The starting design was an 85-residue helical minibinder directed at 6-carboxy-5,6,7,8-tetrahydropterin synthase from Lactobacillales. All structures and binding outcomes described here were computed, and none was measured.

Target sequence: MNNMRKNYKLKFYVNASHAIRWEKGEGKQHNHTWEIICEITTKNDHMIVFSDIEKAIELYFHKFLGVFLNEVYPFDELNPTLENFADFLFKEISKLVESFAAELIRIEVGETPVRFYCITKI

Starting design: SAEEQRLRNTRAVVEAAEEVLEEEDPLGPEQMPTSEQRREMFRERATRRGVTSPEVLRKGAELLALMTEGEVEARLRRAARAAAQ

Helix 1 of the binder ran from target His46 and Met47, past Phe100, to Leu59, with its Arg11 and Glu18 forming salt bridges to target Asp52 and Lys55. From helix 3, Leu63, Leu66 and Met67 covered a hydrophobic patch including target Leu59, Tyr60 and Leu96. On helix 4, Ala74 rested against target Val72 and Arg77 paired with target Asp76.

## Round 1: position 81

The first mutation put alanine in place of Arg81, a helix 4 residue with no stable target contact. It was predicted to be deleterious, and the starting sequence remained the working design. The variant could not be placed reliably on the target, a result that the contacts did not explain.

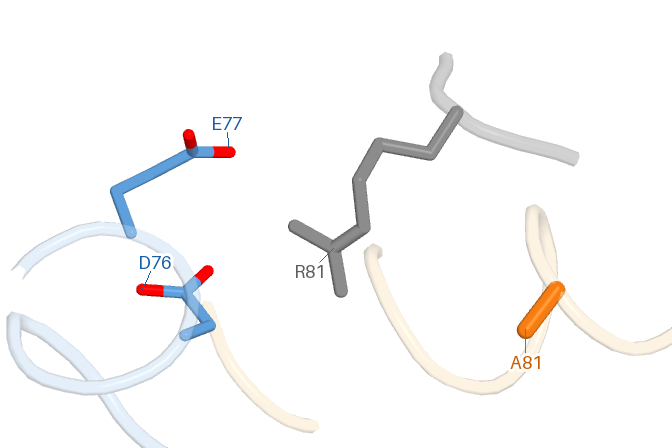
Alanine (orange) in place of binder Arg81 (gray), overlaid on the earlier pose, with target Asp76 and Glu77 in blue. These views use one predicted model apiece and draw its polar contacts as dashes; a bond that most other predictions lack is treated as absent in the text.

## Round 2: position 59

Glutamine was tried in place of Lys59, which sat on helix 3 without consistently touching the target. The modelled interaction became much stronger, and the mutation was kept. Gln59 made no lasting contact either, so any benefit was presumably indirect.

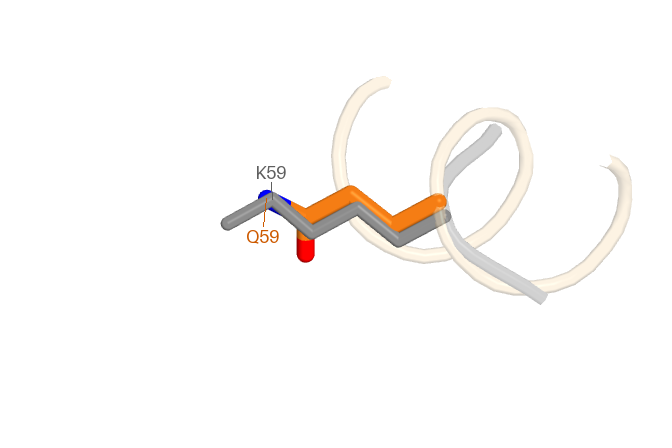
Glutamine in place of binder Lys59, with no target residue near enough to show.

## Round 3: position 69

Arginine was introduced in place of Glu69, a loop residue that lay against target Tyr73, formed a backbone hydrogen bond with Lys63 and sat near the like-charged Glu92. The mutation was predicted to diminish binding sharply and was dropped. No reliable pose emerged, so removing the apparent charge repulsion was evidently not enough in this sequence.

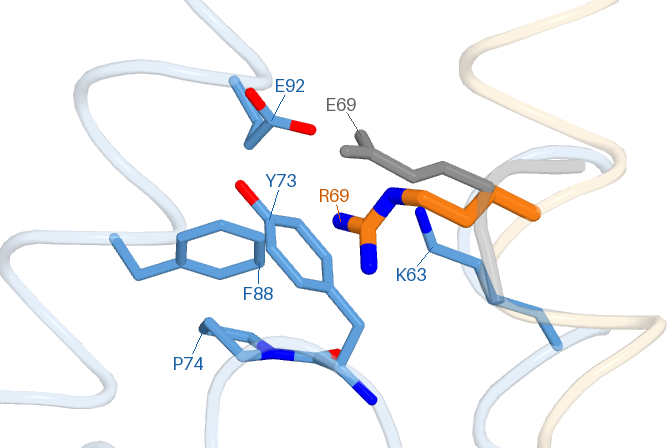
Arginine in place of binder Glu69, overlaid on the earlier pose near target Lys63, Tyr73 and Glu92.

## Round 4: position 77

Helix 4 received lysine in place of Arg77, which in the working design leaned on target Glu71 and hydrogen-bonded to its backbone. This was predicted to boost binding greatly and was carried forward. Lys77 formed a salt bridge with target Asp76, an ion pair that may have served better than the backbone contact.

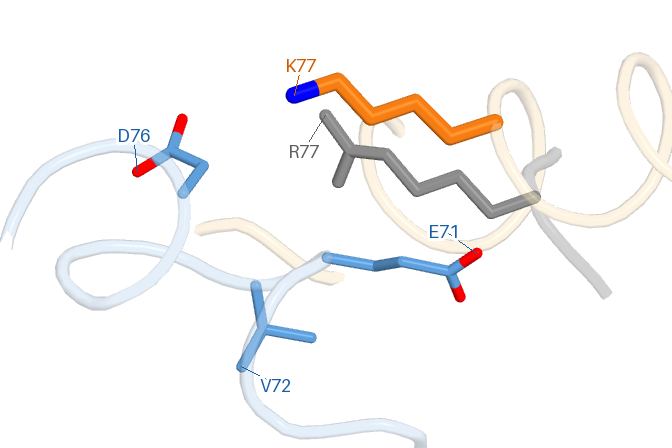
Lysine in place of binder Arg77, with target Glu71, Val72 and Asp76.

## Round 5: positions 3 and 81

This round combined aspartate in place of Glu3 with glutamate in place of Arg81. Glu3, on helix 1, hydrogen-bonded to target His46 and the Met47 backbone, while Arg81 now had a salt bridge to target Glu71. The modelled interaction became much weaker, and neither mutation was kept. Asp3 touched Met47 but made neither hydrogen bond, and Glu81 had no stable partner. Shorter reach at one site or reversed charge at the other could each have contributed.

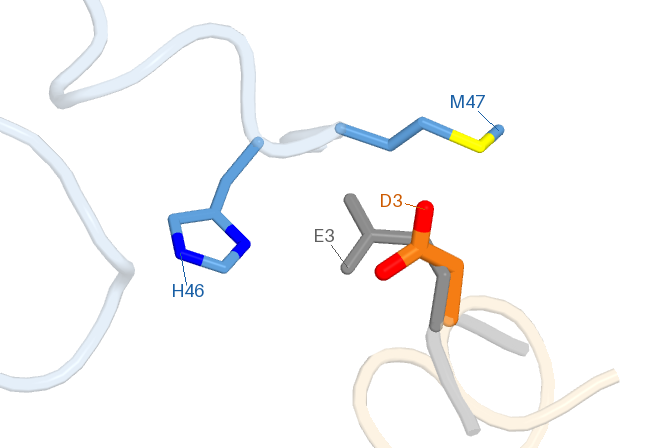
Aspartate in place of binder Glu3, with target His46 and Met47.

## Round 6: position 10

Asparagine was tested in place of Thr10, which rested on target Phe100 from helix 1. Predicted to be beneficial, it joined the working design. Asn10 still met Phe100, and binder Glu3 gained packing against target Met47, suggesting that the start of the helix had settled more closely.

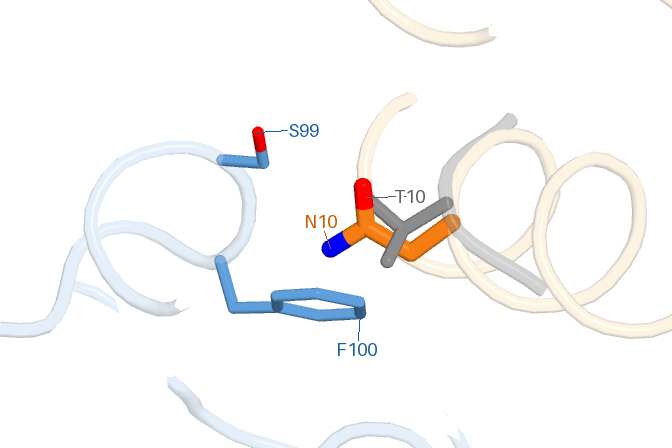
Asparagine in place of binder Thr10, with target Ser99 and Phe100.

## Round 7: position 81

Tyrosine was put in place of Arg81, the salt-bridge partner of target Glu71. The mutation was predicted to be strongly deleterious, so arginine stayed. The variant had no well-defined binding mode. Loss of the positive charge would fit all three substitutions tried here, although alanine had fared poorly before that bridge appeared.

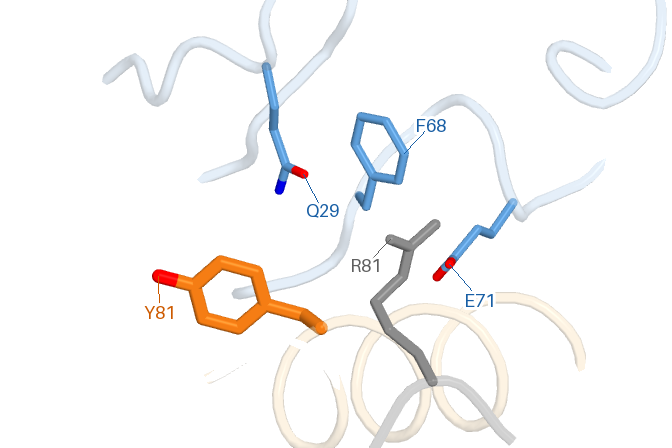
Tyrosine in place of binder Arg81, overlaid on the earlier pose near target Gln29, Phe68 and Glu71.

## Round 8: positions 69 and 71

Arginine in place of Glu69 was paired with valine in place of the binder's Glu71. Glu69 lay on target Tyr73 near Glu92, and binder Glu71, on helix 4, only grazed target Lys63. The modelled interaction became stronger, and both mutations were adopted. Arg69 kept the backbone hydrogen bond to Lys63 and added a hydrogen bond to Tyr73, while Val71 packed against Lys63, plausibly along its aliphatic stem. Valine may have made the arginine tolerable, but positions 10 and 77 had also changed since round 3, and neither mutation could be credited alone.

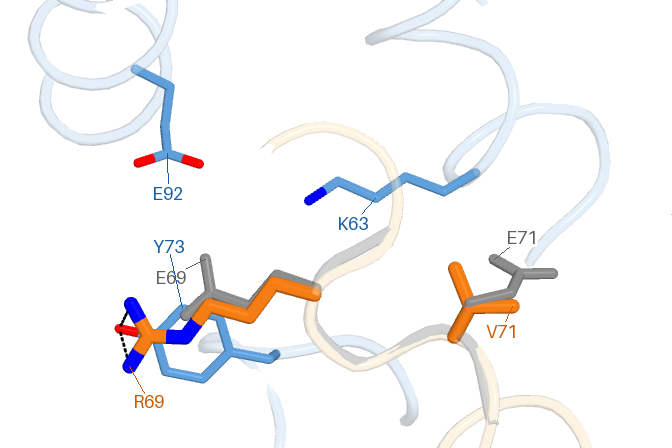
Arginine and valine in place of binder Glu69 and Glu71, with target Lys63, Tyr73 and Glu92.

## Round 9: positions 67 and 71

Glutamine was introduced in place of both Met67, which contacted target Ala56, Leu59 and Tyr60, and Val71, which contacted target Lys63. The pair was predicted to diminish binding severely and was discarded. No dependable pose was found, probably because polar amides suited one or both packing sites poorly.

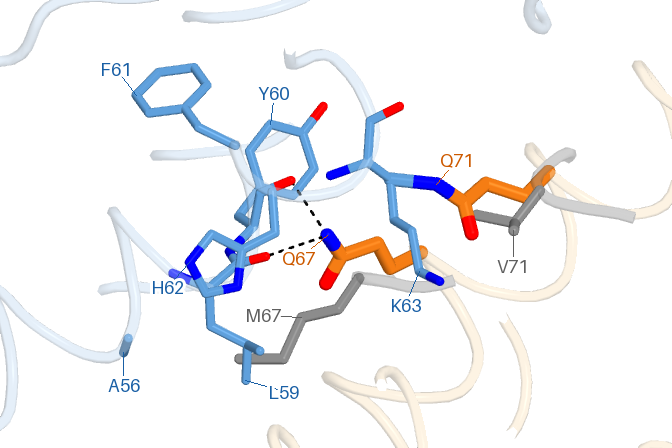
Glutamine in place of binder Met67 and Val71, with target Ala56, Leu59, Tyr60 and Lys63.

## Round 10: position 17

Helix 1 received leucine in place of Ala17, which just brushed target Leu59. The mutation was predicted to be neutral and was not retained. Leu17 engaged Leu59 no further. Binder Val14 and Leu63 gained packing on target Asp52 and Ser99, respectively, but Arg69 lost its backbone hydrogen bond to target Lys63, and these changes may have cancelled out.

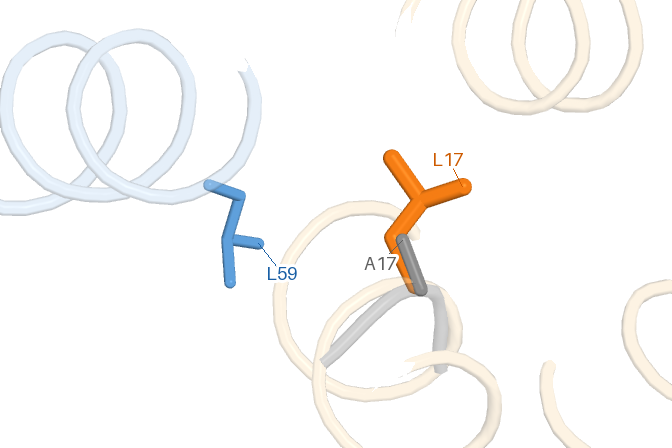
Leucine in place of binder Ala17, with target Leu59.

## Round 11: position 14

Glutamine was tried in place of Val14, a helix 1 residue nestled against target Lys55 and Phe100. A much weaker modelled interaction resulted, and valine was kept. The binder's placement became uncertain, perhaps because a longer, polar side chain fitted badly beside the phenyl ring.

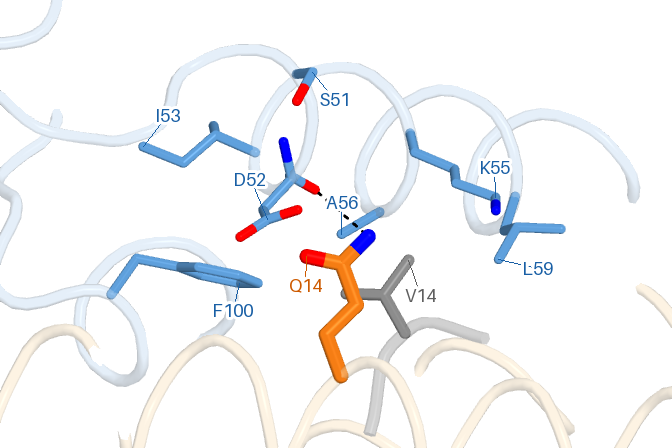
Glutamine in place of binder Val14, with target residues including Asp52, Lys55 and Phe100.

## Round 12: position 77

Arginine was restored in place of Lys77, which touched target Glu71 and paired with Asp76. The reversion was predicted to be neutral, and the working design retained lysine. Arg77 now made both the Asp76 salt bridge and the hydrogen bond to the Glu71 backbone, and binder Arg81 gained contact with target Phe68. Since the arginine replaced in round 4 had lacked that bridge, the ion pair may have mattered more than which cation supplied it.

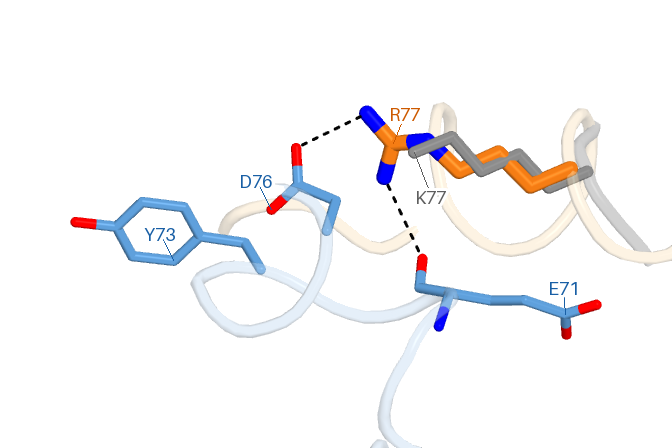
Arginine in place of binder Lys77, with target Glu71, Tyr73 and Asp76.

## Round 13: position 78

Methionine was put in place of Arg78, a helix 4 residue in glancing contact with target Glu71. The modelled interaction was essentially unchanged, and the mutation was set aside. Met78 remained equally peripheral, suggesting that this charge contributed little.

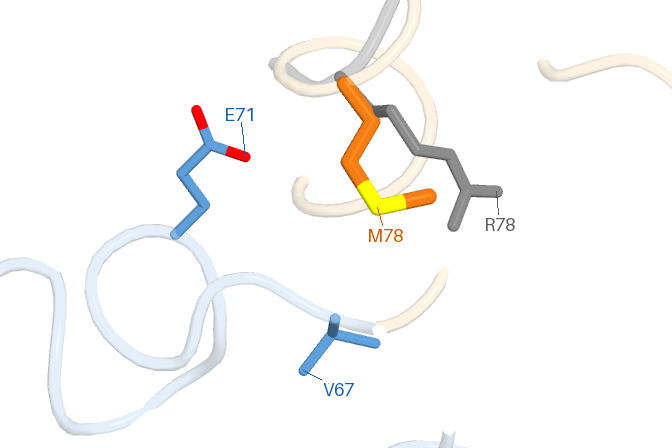
Methionine in place of binder Arg78, with target Val67 and Glu71.

## Round 14: position 67

Glutamine in place of Met67 was tested alone, at the contact with target Ala56, Leu59 and Tyr60. It was predicted to be highly deleterious and was rejected. Again no trustworthy pose emerged. Glutamine is close to methionine in size, so its polarity was the likely problem. This mutation sufficed to account for round 9, leaving the effect of Gln71 unknown.

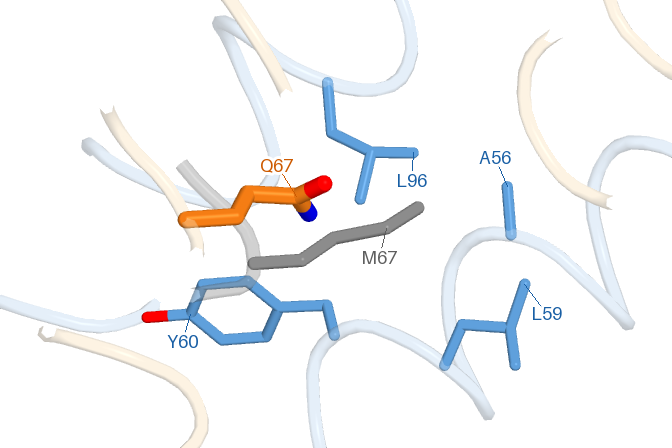
Glutamine in place of binder Met67, overlaid on the earlier pose near target Ala56, Leu59, Tyr60 and Leu96.

## Round 15: positions 11 and 18

Tyrosine in place of Arg11 was combined with isoleucine in place of Glu18. The original residues formed salt bridges with target Asp52 and Lys55, respectively, and Glu18 also lay against Leu59. Together the mutations were predicted to diminish binding greatly, and both were dropped. The binder shifted, bringing Tyr11 onto target Val49 and Ile18 onto Asp52 and Ala56. Binder Glu22 took over the bridge to target Lys55, but Glu15 approached the like-charged target Asp52, and Glu3 lost its hold on target His46 and Met47. One or both original bridges probably kept helix 1 in register.

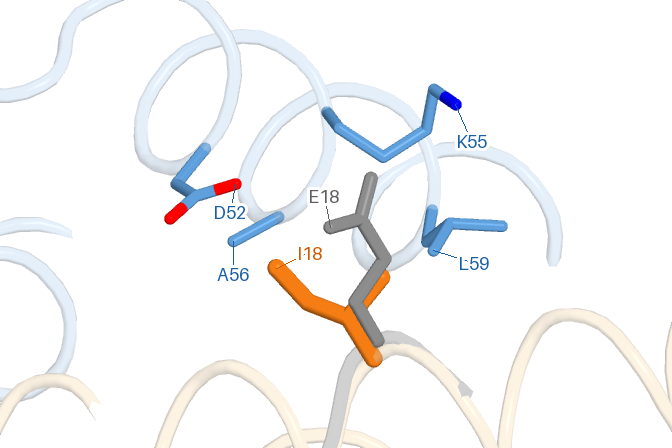
Isoleucine in place of binder Glu18, with the earlier binder overlaid on the new pose near target Asp52, Lys55, Ala56 and Leu59.

## Round 16: position 71

Isoleucine was tried in place of Val71, which packed against target Lys63. The exchange was predicted to be neutral, so valine remained. Ile71 only skimmed Lys63, and its extra carbon apparently added nothing.

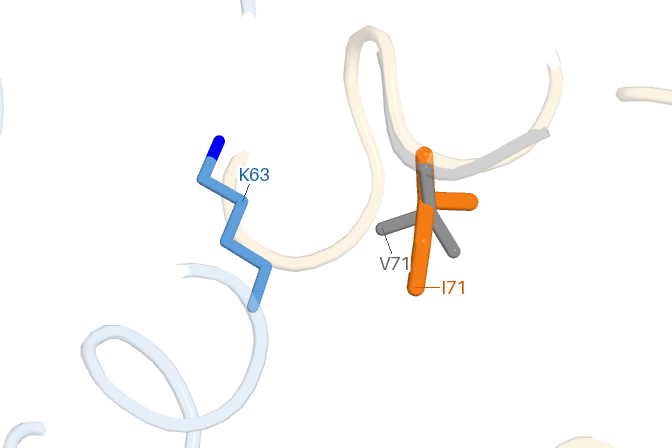
Isoleucine in place of binder Val71, with target Lys63.

## The final design and what the predictions favored

The best design was the one reached in round 8: SAEEQRLRNNRAVVEAAEEVLEEEDPLGPEQMPTSEQRREMFRERATRRGVTSPEVLRQGAELLALMTRGVVEARLKRAARAAAQ

It carried Asn10, Gln59, Arg69, Val71 and Lys77, had a confidently modelled interface, and was predicted to bind much better than the starting design.

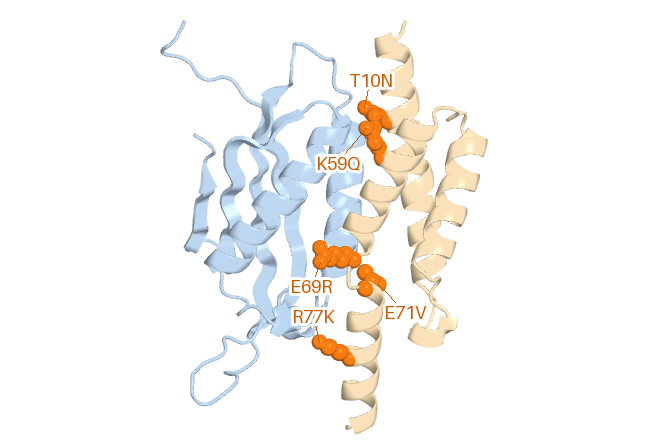
The final complex, with the target pale blue, the binder pale orange and the mutated side chains as orange spheres.

The predictions favored a nonpolar center flanked by polar anchors. At the center, binder Val14 met target Lys55 and Phe100, and Met67 covered target Ala56, Leu59 and Tyr60 alongside the untested Leu63 and Leu66. Valine or isoleucine suited position 71 beside target Lys63, while Arg69 at target Tyr73 was favored only in combination with other mutations.

On helix 1, the favored anchors were Glu3 at target His46 and Met47, and Arg11 and Glu18 opposite target Asp52 and Lys55, although none was tested singly. On helix 4, they were lysine or arginine at position 77 reaching target Asp76, and Arg81 facing target Glu71. Away from the interface, glutamine was preferred at position 59 for reasons unknown. The predictions argued against polar amides at positions 14 and 67, against replacing Arg81, and against removing both helix 1 salt bridges, and they showed no gain from hydrophobic substitutions at peripheral positions 17 and 78.